# Fitting an antibody to ribosomal protein eS17

The surface this antibody covers is made of short helical stretches and their adjoining loops, mixing hydrophobic side chains, charged groups and exposed backbone. It belongs to small ribosomal subunit protein eS17 from Halobacteria.

Target: MPVQPDYVKKVGGILLERYPEAFTDDFDRNKESVTVLTNVDSKSVRNRIAGYITRRGGEPPRTVEREPSSTAE

Starting antibody Fv: VH: EVKLEESGGGLVQPGGSMKLSCVASGITLSSHIMSWVRQSPEKGLEWVAEIRRKSRSYATHYAASVKGRFTISRDDSKSSVYLQMNNLRPEDTGIYYCTTVDDLYNALDYWGQGTSLTVSS VL: DIVLTQSPASLAVSLGQRATISCRASESLDFGRLKGLNWFQQRPGQPPKLLIYAASNLASGVPARFSGSGSGTDFSLNIHPMEEDDTAMYFCQQGHDYPWTFGGGTKLEIK

The predicted pose of the binder on its target:
């Protein structure tokens, strides 16, 4: 199945939102986390997801600034 | 050797306030997600609150039973985590543990010895 | 909230025999290949200690006589052979979704 750029960004975004602490700016560590947190069998696809996450510095999508509570909602 | 040492527990009347402290040694606190967990005979183990690292803007999460009454905070320069508890209720009674939280597995991997809190008239 | 139901509540096992403790989750704890179920031991007068993370991985310093298995909603902790020092409370804990929750515990003792 050909891998779409939107698929890579969508999966990467879900991972960053659900497991934000599992990712850093280190590609090798992000590859390991992607392997654990997905059922994706293709190494090439996993590496593309990890690459996307690494280019974002391991940071989740920016959220709108909120009241003093910073808890995920 | 990792050590988490809680303090600040005691006896308090309903409606009162208490602040718990946790001092860490043998780890670099700033590298860790930290949490509080309480234990009572009636309710068993109950996760209370979590505070993330500076890289995640010290984001916090709370159990529904304490949200709005408890505030978790940290001071990485003092290797310390705090739990400010306001408007205490008898059901807040228990042993409070400071814990670390694993990045990937969300396992509560290191625990202190606990500090006892009793909320009673 | 994810509810974890442990069984049995209490178990007595002879030295050298096998102890099996079950944990059932109210929803799947799987996320990709990750199985979000961890196991803890709490000896009398002590805080909980991590035994098993992600269903089947031994924590550092934990003897090989402890093992874990399962996926989805059904998980087991196995102790074989049973030793005197294994007398304790055992808890499962899920790291799948907030709030983190624990099972009610299983008291394990020597028969």
């Amino acid at each position: 199945m050909p891998v779409q750029p939107d698929y890579v960004k969508k999966v990467g975004g879900i991972l960053l939102e659900r497991y934000p602490e599992a990712f850093t700016d280190d590609f090798d560590r992000n590859k390991e986390s992607v392997t654990v947190l997905t059922n994706v069998d293709s190494k090439s696809v996993r590496n593309r997801i990890a690459g996307y996450i690494t280019r974002r510095g391991g940071e989740p999508p920016r959220t709108v600034e909120r009241e003093p509570s910073s808890t995920a909602e | 050797e990792v050590k988490l040492e809680e303090s600040g527990g005691g006896l308090v009347q309903p409606g009162g306030s208490m602040k718990l402290s946790c001092v860490a040694s043998g780890i670099t606190l700033s590298s860790h997600i930290m949490s509080w967990v309480r234990q009572s005979p009636e309710k068993g183990l109950e996760w209370v609150a979590e505070i993330r690292r500076k890289s995640r803007s010290y984001a916090t999460h709370y159990a529904a039973s304490v949200k709005g009454r408890f505030t978790i905070s940290r001071d990485d320069s003092k290797s310390s985590v705090y739990l400010q508890m306001n408007n205490l209720r008898p059901e807040d009674t228990g042993i409070y543990y400071c814990t670390t939280v694993d990045d990937l597995y969300n396992a509560l991997d290191y625990w202190g010895q606990g500090t006892s809190l009793t909320v009673s008239s | 909230d994810i509810v974890l139901t442990q069984s049995p509540a209490s178990l007595a096992v002879s030295l050298g025999q096998r102890a099996t403790i079950s944990c059932r989750a109210s929803e799947s704890l799987d996320f990709g290949r990750l199985k979000g179920l961890n196991w803890f031991q709490q000896r009398p007068g002590q805080p909980p200690k991590l035994l098993i993370y992600a269903a089947s991985n031994l924590a550092s310093g934990v003897p090989a006589r402890f093992s874990g298995s399962g996926s989805g909603t059904d998980f087991s902790l196995n102790i074989h052979p049973m030793e005197e020092d294994d007398t304790a409370m055992y808890f499962c804990q899920q790291g799948h979704d907030y709030p983190w929750t624990f099972g009610g515990g299983t008291k394990l003792e020597i028969k």

All structures and outcomes here come from computer modelling, not measurement. Numbering is sequential along each chain. Binder residues are marked VH or VL, and unmarked residues belong to the target. Each step modifies the parent sequence, the best design so far, and is carried forward only if it improves on it.

## Step 1

VH Ala59 grazes Ser70, and VL Asp97 grazes Arg18. What happens with VH A59E and VL D97F together?

Predicted affinity falls sharply, and the pair is dropped. No reliable pose emerges, so the contacts cannot explain the loss or assign it to either substitution.

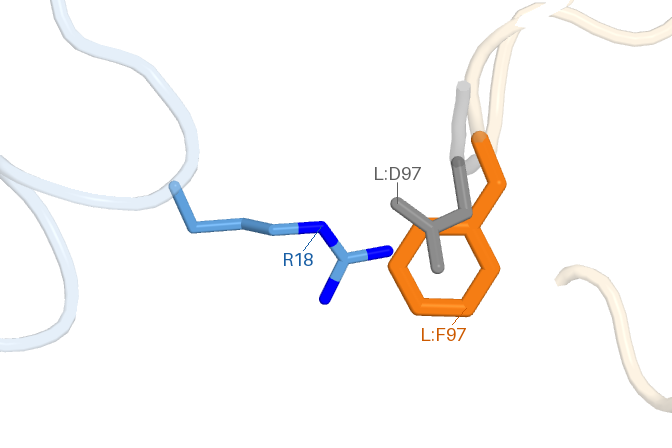
VL D97F beside Arg18, with the old side chain gray, the new one orange and target residues blue, as in all close-ups. These views use one predicted model apiece and draw its polar contacts as dashes; the text counts only contacts that most of the models share.

## Step 2

VH Arg53 forms a salt bridge with Glu21, while VH Asn106 brushes Tyr19. How do VH R53G and VH N106S fare?

The modelled interface deteriorates severely, leaving no trustworthy pose. Glycine cannot pair with the Glu21 carboxylate, a plausible cause, though the substitutions are not tested separately.

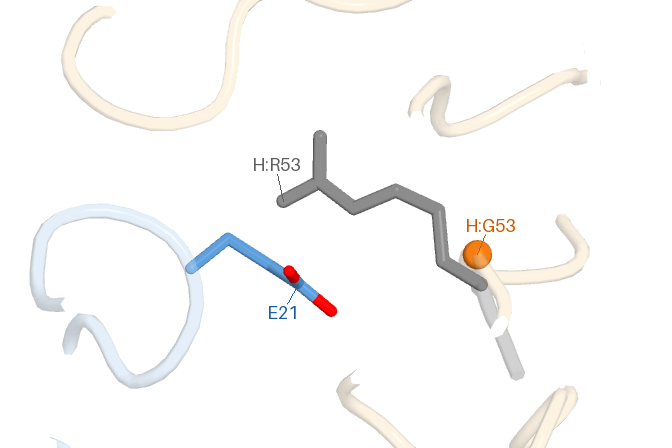
VH R53G near Glu21, with the variant laid onto the earlier design's pose.

## Step 3

VH Ser55, in CDR-H2, has no steady target contact. What does VH S55R do?

Predicted affinity rises, and this becomes the parent sequence. The arginine hydrogen-bonds to the Gly57 backbone, VH Arg53 gains a hydrogen bond to the Glu21 backbone, and VH Asp103 no longer has its charge close to Glu21. The benefit may come from this wider resettling more than from the arginine's own bond.

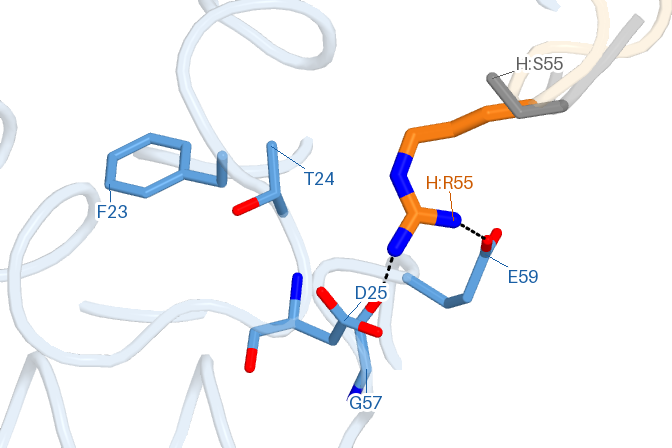
VH S55R with Phe23, Thr24, Asp25, Gly57 and Glu59.

## Step 4

VH Asn106, in CDR-H3, only skims Tyr19. What follows from VH N106W?

Predicted affinity holds level, so asparagine stays. Tryptophan packs against Glu21, and VH Arg52 gains a salt bridge to that glutamate, but these additions bring no net advantage.

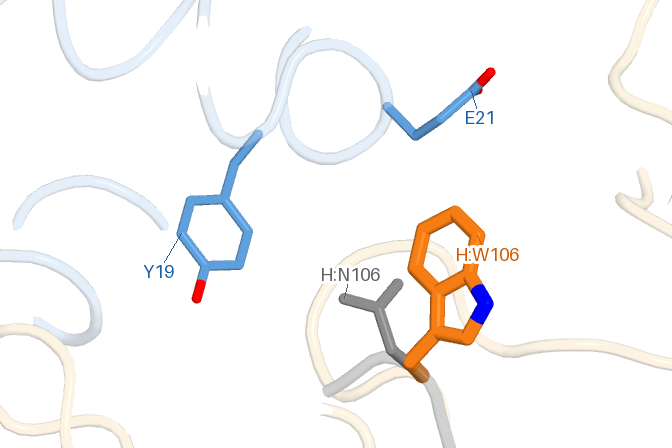
VH N106W with Tyr19 and Glu21.

## Step 5

VH Asp103 rests against Glu21 and forms a salt bridge with Arg29. What is the effect of VH D103A?

The modelled interface improves, and alanine enters the parent sequence. It still packs on Glu21, although the salt bridge is gone. Removing an acid from beside the target's glutamate probably outweighs that loss.

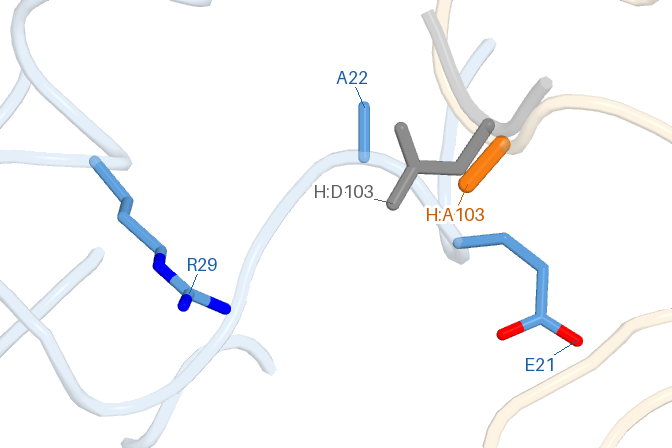
VH D103A with Glu21, Ala22 and Arg29.

## Step 6

VL Leu34, in CDR-L1, packs against Tyr19, Val36 and Leu37 and shares a backbone hydrogen bond with Val36. How does VL L34F compare?

Predicted affinity falls steeply, and leucine stays. Phenylalanine keeps those contacts, but VL Arg33 stops packing on Val36 and VH Leu104 leaves Ala22. The larger ring may displace its neighbours.

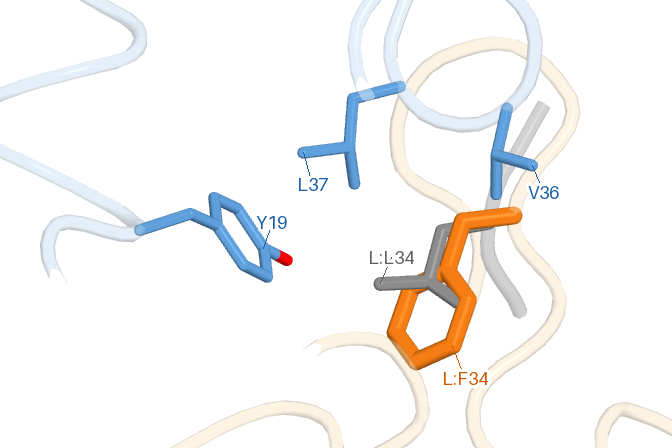
VL L34F with Tyr19, Val36 and Leu37.

## Step 7

VL Asp97 lies at the fringe of Arg18. Does VL D97N change anything?

The modelled interface is essentially unchanged, and the parent sequence stands. Asparagine touches Arg18 just as lightly, suggesting that the negative charge contributes little.

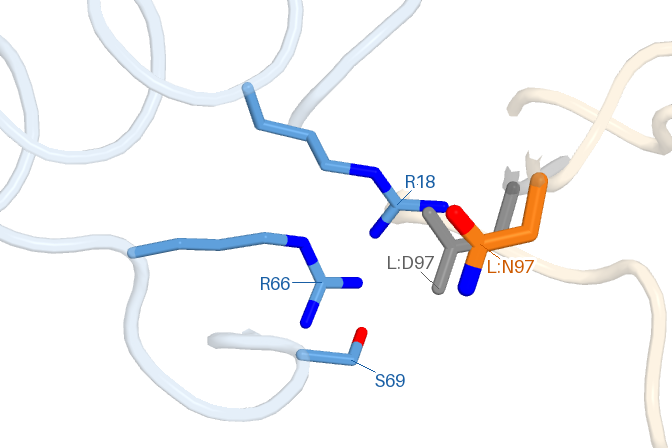
VL D97N with Arg18, Arg66 and Ser69.

## Step 8

VH Arg52 packs on Glu21, and VH Asn106 brushes Tyr19. What comes of VH R52Y with VH N106R?

Predicted affinity rises, and both are carried forward. The tyrosine covers Pro20 as well as Glu21. The new arginine packs on Tyr19 and hydrogen-bonds to the Arg18 backbone, despite the nearby like charge, while VH Arg55 gains packing on Thr24. An aromatic ring suits proline, and arginine suits exposed carbonyls, but neither substitution can be credited alone.

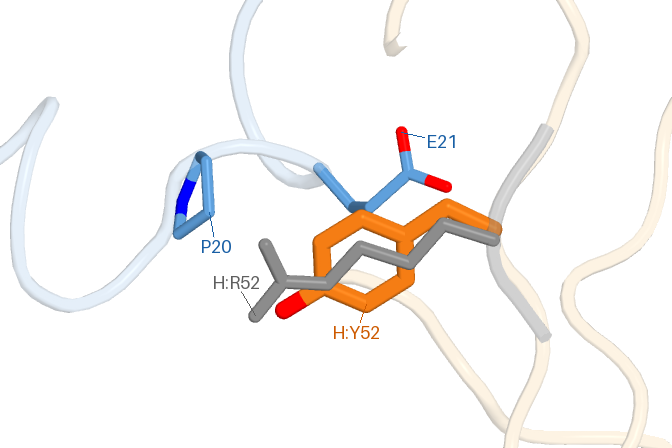
VH R52Y with Pro20 and Glu21.

## Step 9

VL Arg33 hydrogen-bonds to the backbone of Thr35, Val36, Thr38 and Val40, packs on Val36 and Asn39, and forms a salt bridge with Asp41, though it sits near Arg46. VL His96 hydrogen-bonds to Arg18 through its own backbone. What do VL R33P and VL H96D produce?

The modelled interface deteriorates, and neither is kept. Aspartate adds a salt bridge with Arg18, but proline merely packs along Val36 to Asn39, and VL Leu34 loses its hold on Val36. Proline lacks both a backbone NH and a charged tip, so the lost polar network probably dominates.

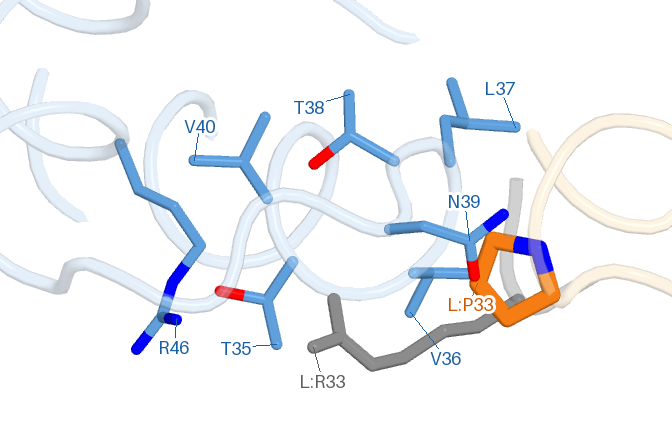
VL R33P with the stretch from Thr35 to Val40, and Arg46.

## Step 10

VH Arg106 contacts Arg18 and Tyr19, while VL Arg33 spans Thr35 to Asp41. How about VH R106Y with VL R33Q?

A large fall in predicted affinity rules out the pair. Tyrosine packs on Tyr19 and reaches Arg66 but gives up the Arg18 hydrogen bond. Glutamine keeps bonds to Thr35, Val36 and Thr38 but loses Val40 and the Asp41 salt bridge. Either loss could be responsible.

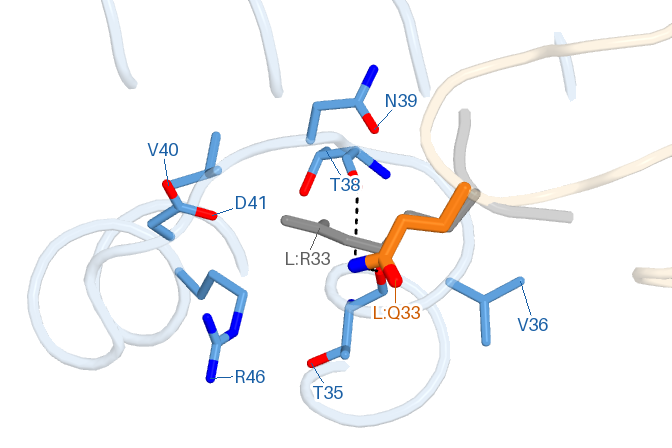
VL R33Q with Thr35, Val36, Thr38, Val40 and Asp41.

## Step 11

VH Ile33, in CDR-H1, leans on Glu21. What does VH I33L do?

Predicted affinity stays about the same, and isoleucine remains. Leucine also packs on Glu21, and VL His96 gains a hydrogen bond to Arg18. Either aliphatic shape appears adequate.

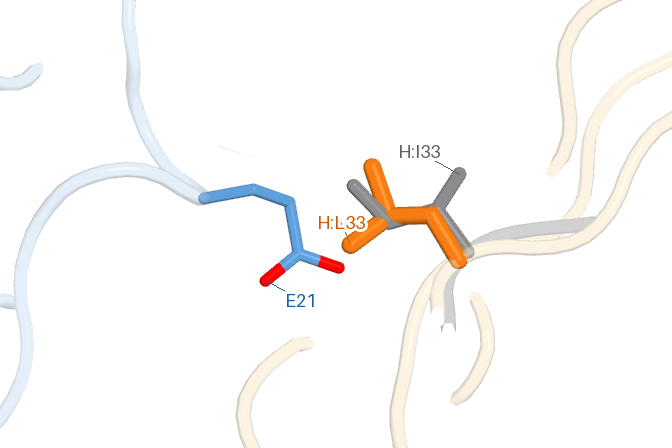
VH I33L beside Glu21.

## Step 12

VL Phe31 packs against Leu15, Arg18, Tyr19 and Leu37. What is the result of VL F31W?

Predicted affinity falls, so phenylalanine is retained. Tryptophan trades Leu15 for Ile14 and hydrogen-bonds to the Leu37 backbone, while VH Leu104 loses Ala22. The smaller ring seems to fit this largely hydrophobic patch better.

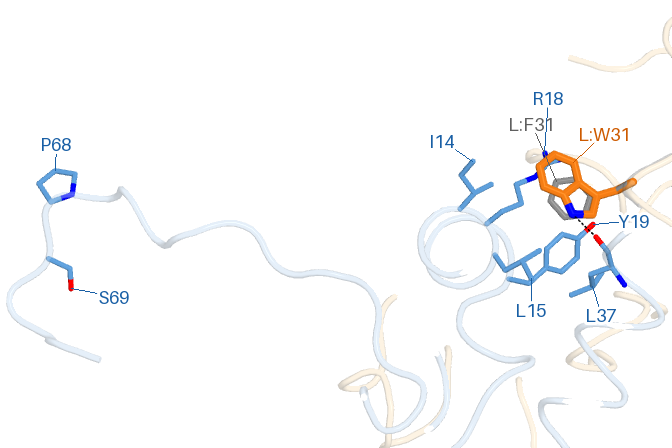
VL F31W with Ile14, Leu15, Arg18, Tyr19 and Leu37.

## Step 13

VH Arg55 packs on Thr24 and hydrogen-bonds to the Gly57 backbone. What happens with VH R55P?

The modelled interface holds steady, and arginine stays. Proline only grazes Glu59, so the arginine's contacts look dispensable. Both residues may favor a loop shape that serine does not, though the contacts cannot establish this.

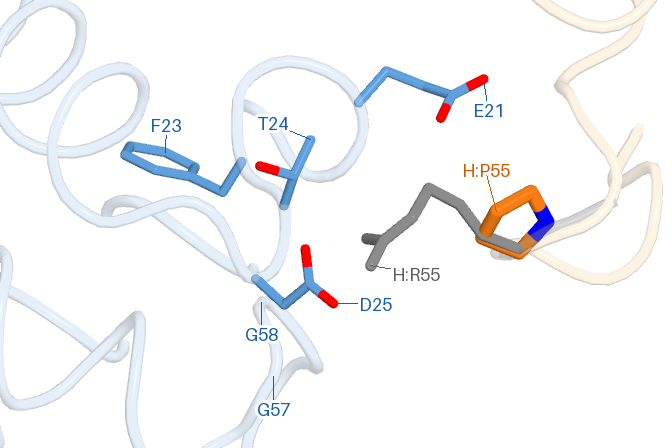
VH R55P with Glu21, Phe23, Thr24, Asp25, Gly57 and Gly58.

## Step 14

VH Tyr105 makes slight contact with Val36. Does VH Y105F make a difference?

There is no appreciable shift in predicted affinity, and the parent sequence stands. Phenylalanine makes the same glancing contact, so the hydroxyl appears unimportant.

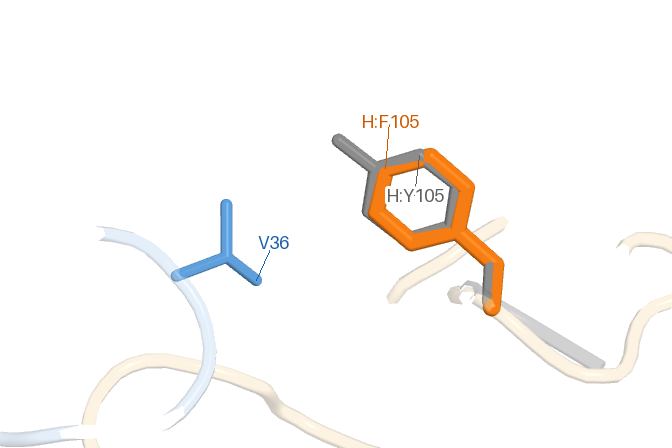
VH Y105F beside Val36.

## Step 15

VH Arg56 hydrogen-bonds to the backbone of Pro20 and Gly58 and packs on Pro20, Glu21 and Pro60. VH Ala103 touches Glu21. How do VH R56G and VH A103F fare?

Predicted affinity falls drastically, no dependable pose is found, and both are discarded. Glycine removes a side chain linking separate target segments, and phenylalanine may crowd Glu21, but their effects cannot be separated.

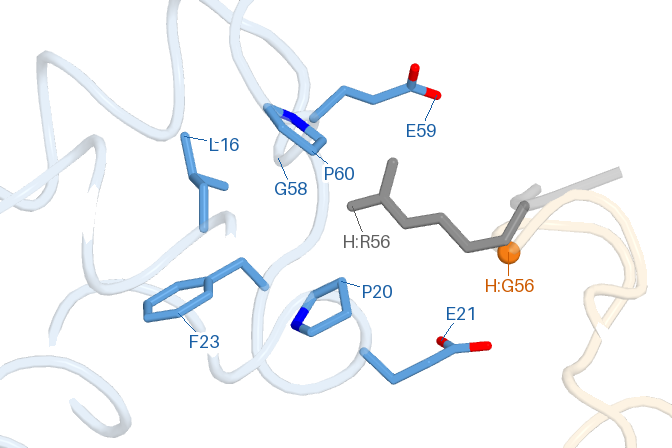
VH R56G with Pro20, Glu21, Gly58 and Pro60.

## Step 16

VL Gly32 lies lightly along Val36, Leu37, Thr38 and Asn39. What follows from VL G32L?

The modelled interface deteriorates greatly, and glycine stays. Leucine packs on Leu37 and Thr38, but VL Arg33 exchanges its backbone pairing with Val36 and Thr38 for a bond to Leu37. Glycine's small size or flexibility probably lets the backbones align.

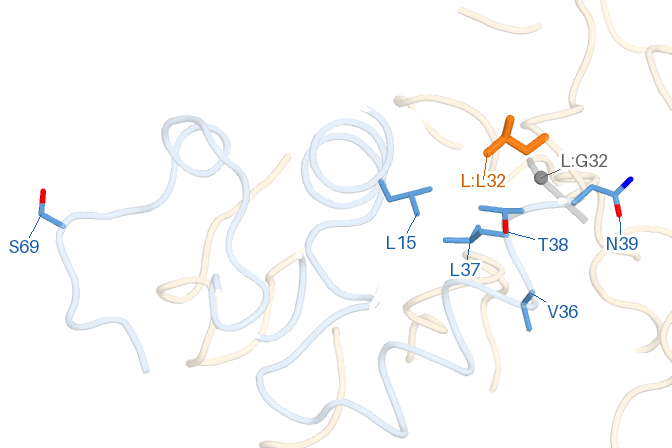
VL G32L with Val36, Leu37, Thr38 and Asn39.

## Step 17

VL Leu34 packs on Tyr19, Val36 and Leu37, with a backbone bond to Val36. How does its isomer behave in VL L34I?

Predicted affinity falls a long way, and leucine is kept. Isoleucine loses Tyr19 and the Val36 hydrogen bond, and VL Arg33 loses its backbone pairing with Thr38. Branching nearer the backbone probably disturbs the loop's fit.

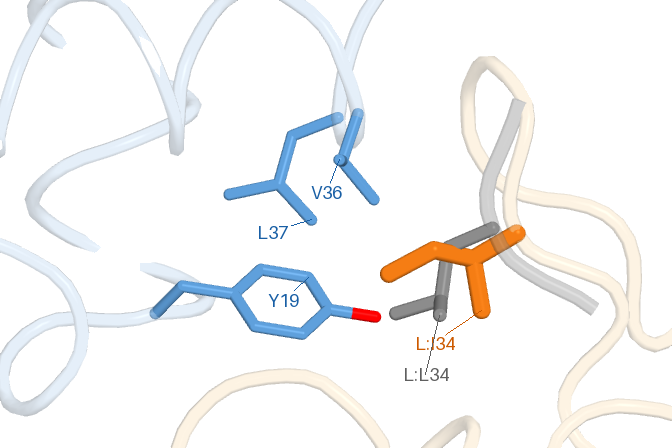
VL L34I with Tyr19, Val36 and Leu37.

## Step 18

VL Leu34 makes the same contacts as in step 6, but the parent sequence now includes VH Tyr52 and VH Arg106. What does VL L34F do here?

Again the modelled interface deteriorates severely, and the substitution is dropped. Phenylalanine retains the side-chain packing, but both it and VL Arg33 lose their backbone bonds to Val36. The site seems to need leucine's shape as well as its hydrophobicity.

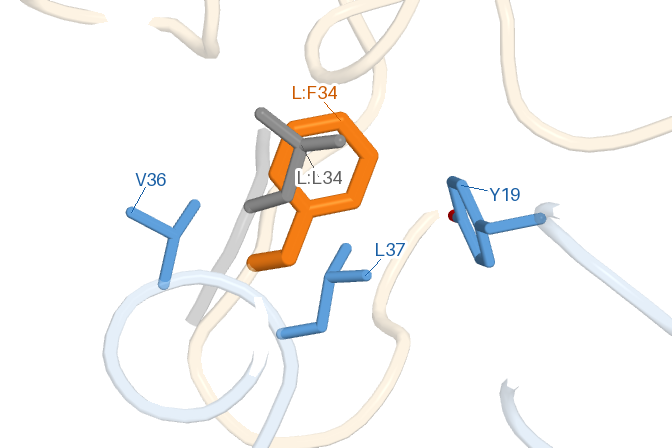
VL L34F with Tyr19, Val36 and Leu37.

## The resulting design

The best design comes from step 8 and carries VH R52Y, S55R, D103A and N106R. Its interface is confidently modelled, and its predicted affinity is far above that of the start.

Final sequence: VH: EVKLEESGGGLVQPGGSMKLSCVASGITLSSHIMSWVRQSPEKGLEWVAEIYRKRRSYATHYAASVKGRFTISRDDSKSSVYLQMNNLRPEDTGIYYCTTVDALYRALDYWGQGTSLTVSS VL: DIVLTQSPASLAVSLGQRATISCRASESLDFGRLKGLNWFQQRPGQPPKLLIYAASNLASGVPARFSGSGSGTDFSLNIHPMEEDDTAMYFCQQGHDYPWTFGGGTKLEIK

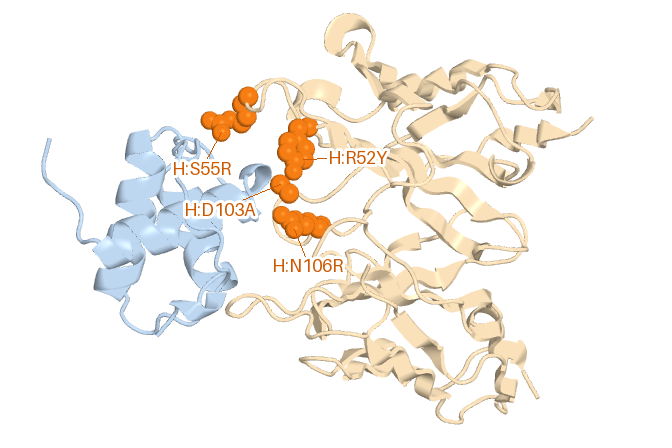
The whole final complex, with the target pale blue, the binder pale orange and side chains that differ from the start as orange spheres.

## What this target wants

Along Thr35 to Asp41 and the neighbouring patch of Leu15 and Tyr19, the predictions favor an undisturbed CDR-L1: phenylalanine at VL 31, glycine at VL 32, arginine at VL 33 and leucine at VL 34. VH Leu104 adds hydrophobic packing on Val36 and Leu37.

Around Pro20 and Glu21, they favor arginines at VH 53 and 56, for charge pairing and backbone hydrogen bonds, and a small neutral residue at VH 103. Tyrosine at VH 52 and arginine at VH 106 are favored as a pair. The evidence for the arginines at VL 33, VH 53 and VH 56 also comes only from paired substitutions.

VH 33, VH 105 and VL 97 tolerate conservative swaps, and VH 55 accepts arginine or proline. The predictions argue against an acid beside Glu21, extra bulk in CDR-L1, and anything that breaks that loop's backbone pairing with the target.